Q: The target is a YcxB-like protein domain-containing protein from Flavobacteriales: MSQNIIIEFAFNEKRERENQKFYFNYVWGKILKNWIKITACSAVFLFLGFYPIENFDTSFFYYFFKYGGICLTGYSLVMINQYFASKKHFKKEIDILIEKFRIKNEPHFIILNDQSIEFKNPFTTINTVWENTSYVISGDYILIIPINSLNYIIHKSEVSVFEFETIIEYLHKHSKHRK

The starting minibinder is: GLLLRAYFRFLRRLFYRAMIENLADLGIPVDPDNEEERREYLYQYFGVEPDGGEEDAETEEDVTEILREVPAERAAQ

In silico complex, binder last:
């Protein structure tokens, strides 16, 4: 039987809020890049379809830009409306979570061995085998992505330097690095 | 008006599918063809109510559902 490496750390409200903010931005990052592109494109289409330009008269292209611009604008509005709705939803969920952890105020654990990684907090224990786990490293964050379950976020400041390097070593050895 | 609502409803459905595809691209294991799984992930990650047209899902009774819908770091099931 392999030996367990047990990493204990305390709940920190400020750190947890920053971790959740990182996760929200990770999920929405590509969507917001696409939103910027769609919004810029819609502005160009609306200009060409509504501003009277000589010699770019009543051709098919003028109407194409006009109605295309309306469609792209609608889509852009849907995207940004959903962004703010989702941000509000996650803020409410995070506030509830943090209140529960603050009241309990018990240590959290990461338990590593050759077969699995386990995440333990006052309310939940989640164990997943390495075979179905992937991870992303972005700045000081590690995002751990098990198959069909929780994503888990670890910030460098939550654990010791040795513990952080150990987590990365086990992830590199046993799981799949994502870009 | 009615046409405007149909217009935004259609665009919203298109965007929801794109959101699910974005989750798959990030490595979150969601089957874009499994409608039940799509609804769960839309609610869990984006706060979209499970029945895409629900005016009725705003009740306080949904609080008991919140415990299983905590952000993915803690609560995905």
């Amino acid at each position: 039987m392999s030996q367990n490496i047990i990493i204990e750390f305390a709940f920190n409200e400020k750190r947890e809020r920053e971790n959740q903010k990182f996760y929200f931005n990770y999920v929405w990052g590509k969507i917001l890049k696409n939103w910027i592109k769609i919004t810029a494109c819609s502005a160009v289409f609306l200009f060409l379809g509504f501003y009277p330009i000589e010699n770019f008269d009543t051709s098919f292209f003028y109407y194409f830009f006009k109605y295309g611009g309306i469609c792209l604008t609608g889509y852009s509005l849907v995207m940004i409306n959903q962004y703010f709705a989702s941000k509000k939803h996650f803020k409410k969920e995070i506030d509830i979570l943090i209140e529960k952890f603050r009241i309990k105020n018990e240590p959290h654990f990461i338990i590593l061995n050759d077969q699995s990684i386990e995440f333990k907090n006052p309310f939940t224990t989640i164990n997943t085998v390495w075979e179905n786990t992937s991870y992303v490293i972005s700045g000081d964050y590690i995002l751990i992505i098990p198959i069909n379950s929780l994503n888990y976020i670890i910030h460098k400041s939550e654990v010791s330097v040795f513990e952080f390097e150990t987590i990365i070593e086990y992830l590199h050895k046993h799981s799949k690095h994502r870009k | 008006g009615l046409l405007l609502r149909a217009y935004f409803r259609f665009l919203r459905r298109l965007f929801y599918r794109a959101m699910i595809e974005n989750l798959a691209d990030l490595g979150i294991p969601v089957d874009p063809d499994n409608e039940e799984e799509r609804r769960e992930y839309l609610y869990q990650y984006f706060g979209v109510e499970p029945d895409g047209g629900e005016e009725d899902a705003e009740t306080e009774e949904d609080v008991t559902e919140i415990l299983r819908e905590v952000p993915a770091e803690r609560a995905a099931q």

Where does it sit?

A: Mostly against the target's helices. The binder's first helix lays Y7, F8, L11 and F15 along a largely nonpolar patch around target G74, Y75 and V78, while binder L26 meets target Y26 and V27. All structures and outcomes here are computed predictions, not measurements.

Q: Would L to Y at position 11, L to N at 23 and L to S at 26 hurt binding?

A: Yes, they're predicted to hurt. Binder L11 and L26 originally rest on target G74, Y75, Y26 and V27, while binder L23 has no steady contact. The mutant cannot be placed reliably. Disrupted nonpolar packing is plausible, but no single edit can be blamed.

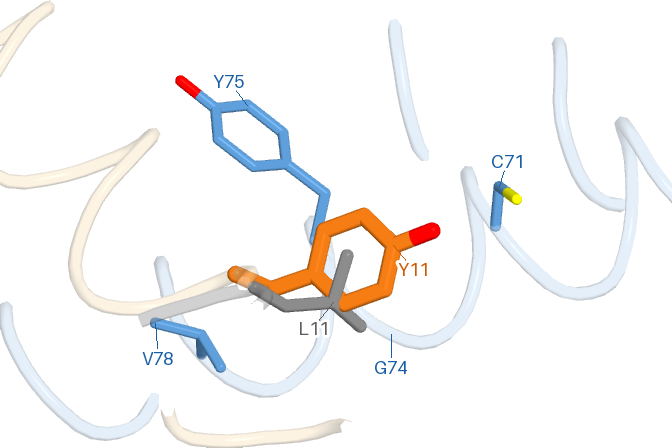
L to Y at position 11 near target G74 and Y75, with the old side chain gray, the new one orange and target residues blue. Only one of the repeated predictions is pictured each time, with dashes for its possible hydrogen bonds; the text follows the consensus of the predictions, so the two can differ.

Q: Would ordering P to E at position 29 give me a better binder?

A: Yes, a better one is predicted, and it becomes the parent sequence. Proline leans on target I147, whereas glutamate hydrogen-bonds through its backbone to target N148. Nearby binder backbone gains bonds to target N148, N151 and R178, though binder N22 loses its bond to target V27. Removing proline may free the loop to fit.

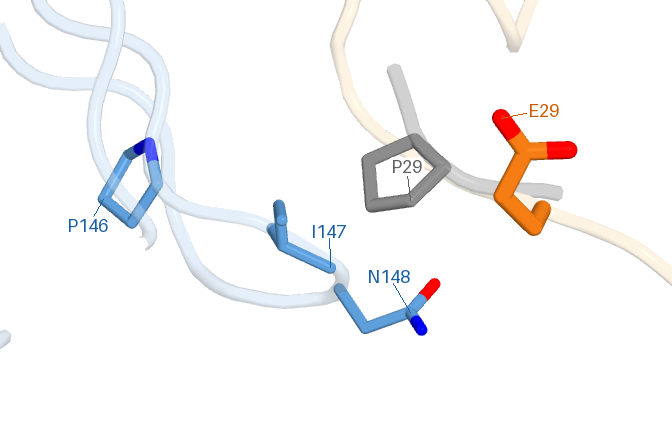
P to E at position 29, with target P146, I147 and N148.

Q: What's your verdict on L to F at position 26, P to A at 71 and A to V at 75?

A: A predicted hindrance. Binder F26 still meets target Y26 and V27 but loses the backbone bond to N151. Position 71 loses a faint touch on target Y23, and position 75 leaves target L150 and Y152. The binder shifts, perhaps to accommodate the added bulk.

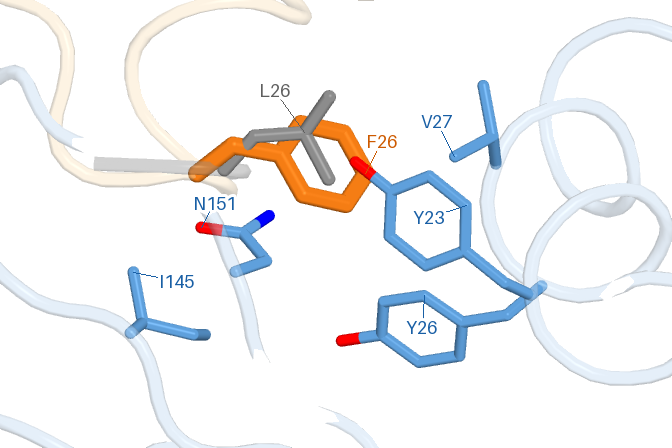
L to F at position 26, with target Y26, V27 and N151.

Q: Would Y to N at position 7, N to Y at 22 and A to L at 76 hurt binding?

A: Yes, they're predicted to hurt badly. In the parent sequence, Y7 packs against and hydrogen-bonds to target I70 and G74, N22 grazes target K30 and I31, and A76 meets target I153. No dependable arrangement emerges for the mutant, so the cause stays open.

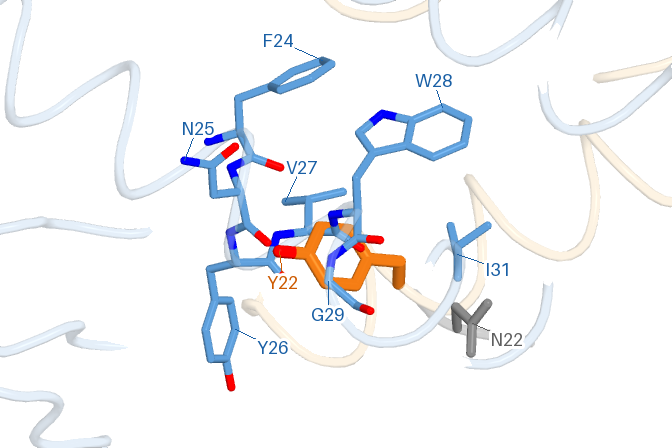
N to Y at position 22, overlaid on the parent sequence's pose, with target V27, W28 and I31.

Q: Would ordering Y to A at position 7, M to I at 19 and G to W at 27 improve things?

A: No, expect an equivalent binder, differently seated. Position 7 loses its contacts, and position 19 keeps target W28 while trading Q82 for I31. Position 27 swaps a backbone bond with target N148 for packing against R178. Gains may offset losses, and the parent sequence stays.

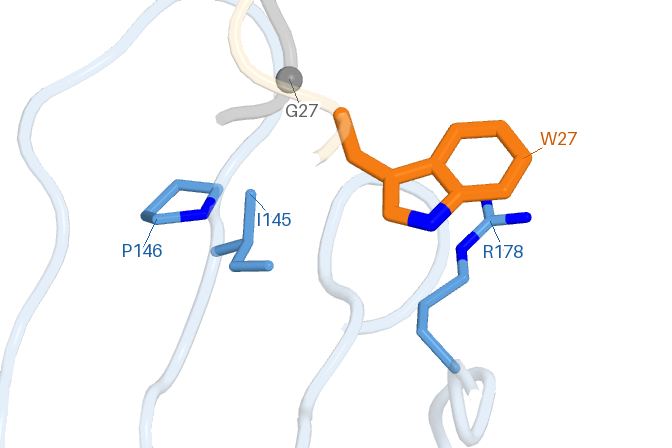
G to W at position 27, with target I145, P146 and R178.

Q: Are Y to R at position 7, F to M at 15 and L to M at 26 a help, a hindrance or neither?

A: A large predicted hindrance, with no trustworthy placement. In the parent sequence, F15 nestles among target W28, I31, Y75, V78, M79 and Q82, with binder Y7 and L26 packing on either side. Losing that ring or putting charge against a nonpolar patch could be costly, but the edits aren't separated.

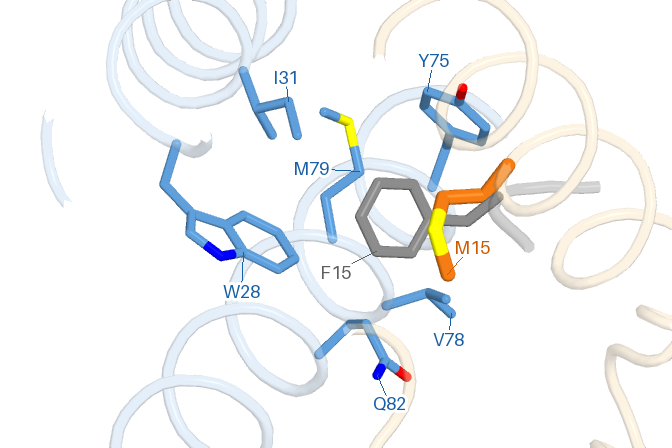
F to M at position 15, with target W28, I31, Y75 and M79.

Q: Would V to I at position 70 hurt how this binder sticks?

A: No, likely no real effect is the prediction. Both branched side chains lie against target L150, and the extra carbon appears to add little.

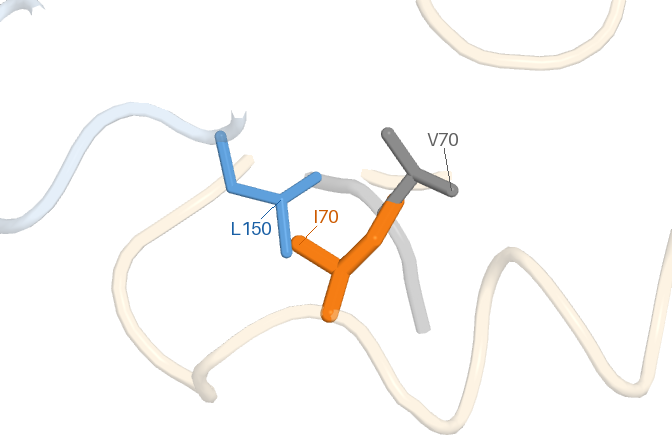
V to I at position 70, with target L150.

Q: Would ordering Y to F at position 7, E to H at 29 and E to Q at 37 give me a better binder?

A: Yes, a far better one is predicted, and this becomes the parent sequence. Without its hydroxyl, position 7 gives up bonds to the target backbone at I70 and G74 and settles on C71. Binder H29 only brushes target N148, while Q37 packs there, where E37 had no steady contact. The binder shifts, regaining its N22 bond to target V27 but losing its D25 salt bridge to target K30. The credit belongs to the edits together.

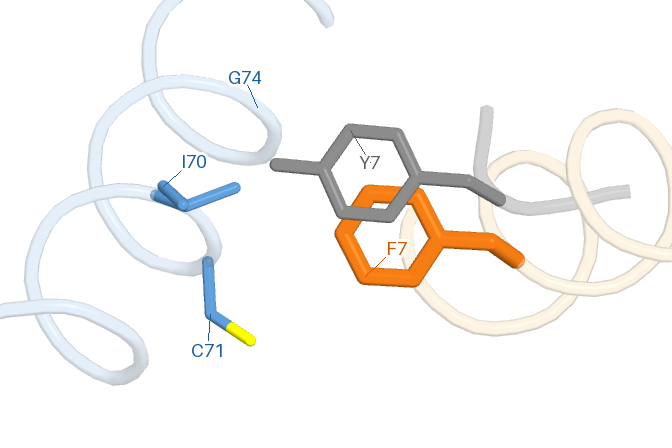
Y to F at position 7, with target I70, C71 and G74.

Q: What's your verdict on G to Q at position 47?

A: A predicted help, so it joins the parent sequence. Glycine hardly reaches target H89, whereas glutamine lies against A85, S86 and H89 and hydrogen-bonds to S86. Covering that surface apparently outweighs the packing that binder F15 loses on target W28, and binder N22 on target I31.

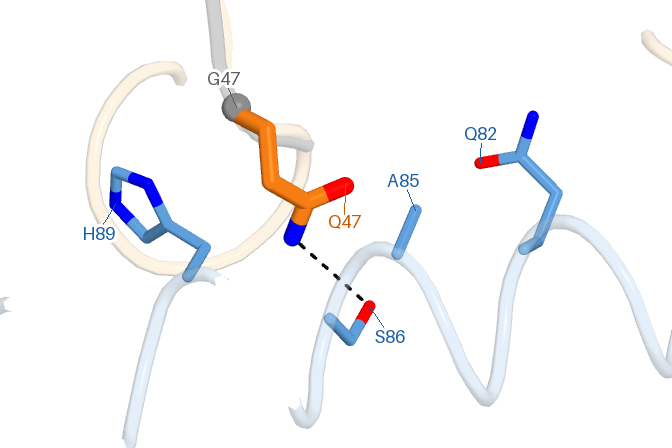
G to Q at position 47, with target A85, S86 and H89.

Q: Would A to M at position 76 hurt binding?

A: Yes, it's predicted to hurt a great deal. Alanine's backbone bonds to target K176, while methionine instead rests on target Y152. The binder shifts, and its Q37 and Y43 lose packing on target N148 and E93. The longer side chain may not fit the earlier arrangement.

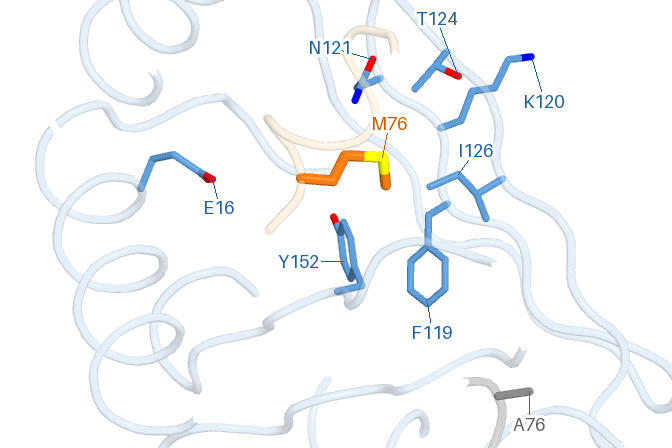
A to M at position 76, with the old binder overlaid on the new pose, near target E16, F119 and Y152.

Q: Would ordering A to L at position 76 give me a better binder?

A: No, a far worse one is predicted. The backbone bond to target K176 goes again, and leucine finds no lasting partner. The binder moves, and its Y45 loses target Y23 and V27. Together, these mutants suggest that position 76 needs to stay small.

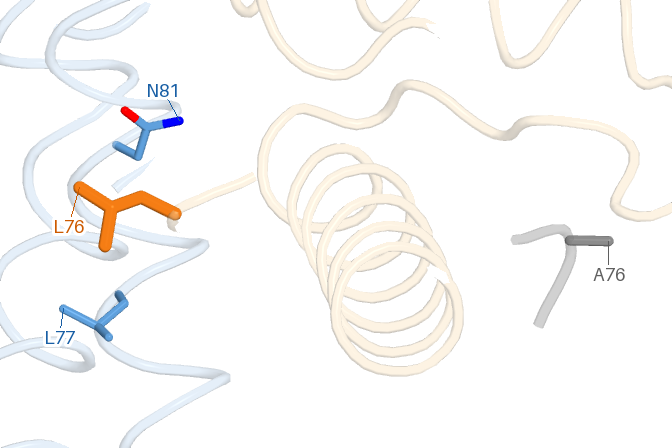
A to L at position 76, with the old binder overlaid on the new pose, near target L77 and N81.

Q: Is Q to H at position 47 a help, a hindrance or neither?

A: Neither, really, by prediction. Histidine covers target A85, S86 and H89 without glutamine's hydrogen bond, suggesting that the packing matters more. The parent sequence keeps Q47.

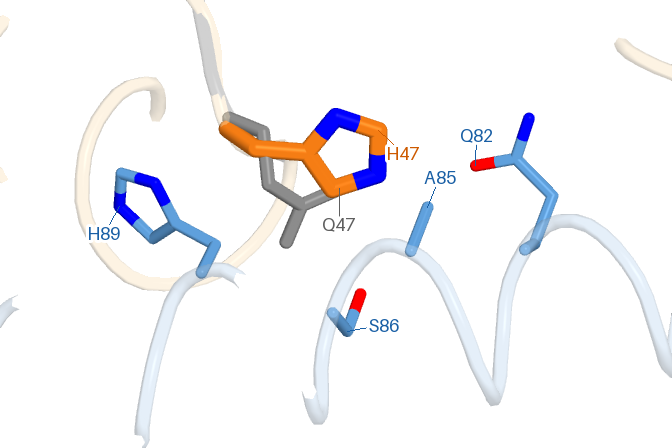
Q to H at position 47, with target A85, S86 and H89.

Q: Would E to K at position 49 hurt binding?

A: No, little effect is expected. Reversing the charge removes a salt bridge to target K92, and lysine finds no replacement. That bridge may be worth little, or repacking along the binder's first helix may compensate.

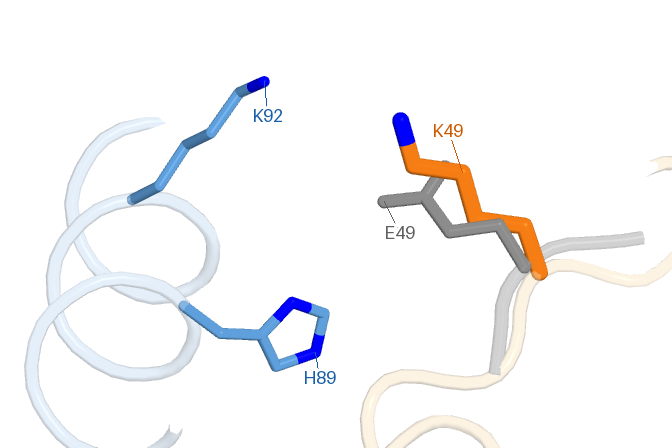
E to K at position 49, with target H89 and K92.

Q: Would ordering Q to N at position 44 improve on what I have?

A: No, an equivalent binder is predicted. Glutamine only skims target Y23, W28, H89 and L150, and the shorter asparagine still skims H89 and L150, so there seems little to lose.

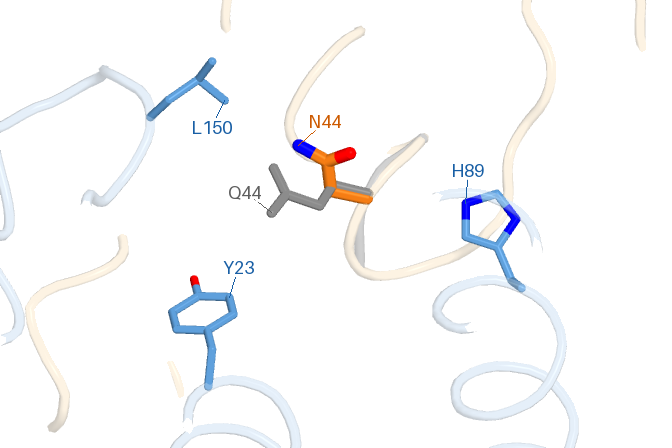
Q to N at position 44, with target Y23, H89 and L150.

Q: What's your verdict on H to E at position 29?

A: Neither help nor hindrance is predicted, so H29 stays. Both residues graze target N148. Binder V30 gains a backbone bond there, while binder A75 and A76 lose theirs to target R178 and K176. Histidine itself therefore seems unnecessary for the earlier gain.

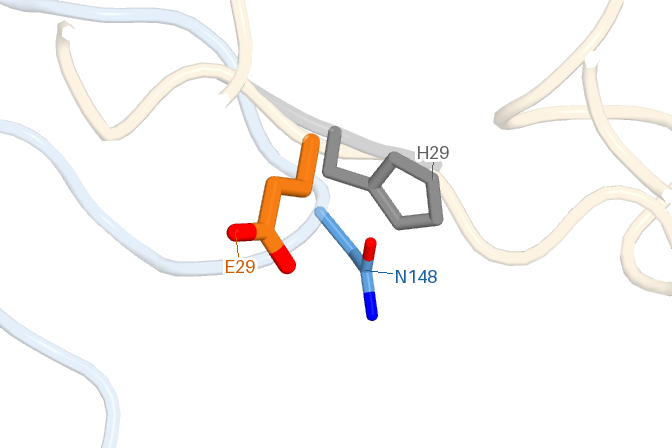
H to E at position 29, with target N148.

Q: Which design comes out best?

A: The one with Y to F at position 7, P to H at 29, E to Q at 37 and G to Q at 47. It is predicted to bind far better than the start, with a confidently modelled interface: GLLLRAFFRFLRRLFYRAMIENLADLGIHVDPDNEEQRREYLYQYFQVEPDGGEEDAETEEDVTEILREVPAERAAQ

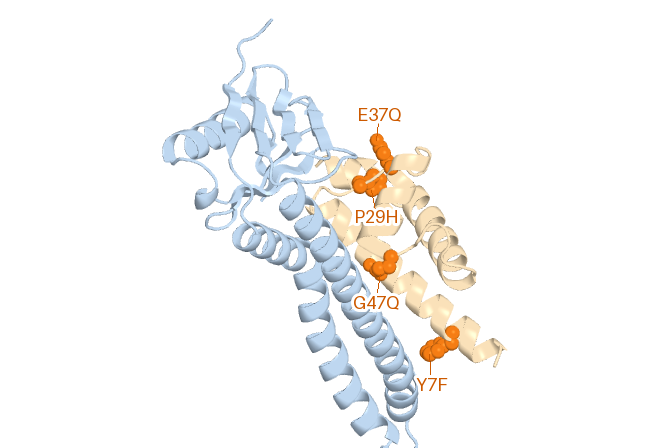
The final complex, with the target pale blue, the binder pale orange and side chains that differ from the start as orange spheres.

Q: What does this target want from a binder?

A: The predictions favor a nonpolar helix face, with binder F7, F8, L11 and F15 covering target C71, G74, Y75, V78 and M79, and binder M19 and L26 reaching target Y26, V27, W28 and I31. Around that, binder Q37, Y43 and Y45 combine packing with hydrogen bonds, to target N148, E93 and Y23 respectively.

They also favor glutamate or histidine over proline at position 29, glutamine or histidine over glycine at 47, and a small alanine at 76. Positions 44, 49 and 70 tolerate the edits tried. They argue against methionine or leucine at 76 and, less certainly because those edits come in groups, against replacing binder L11, F15 or L26.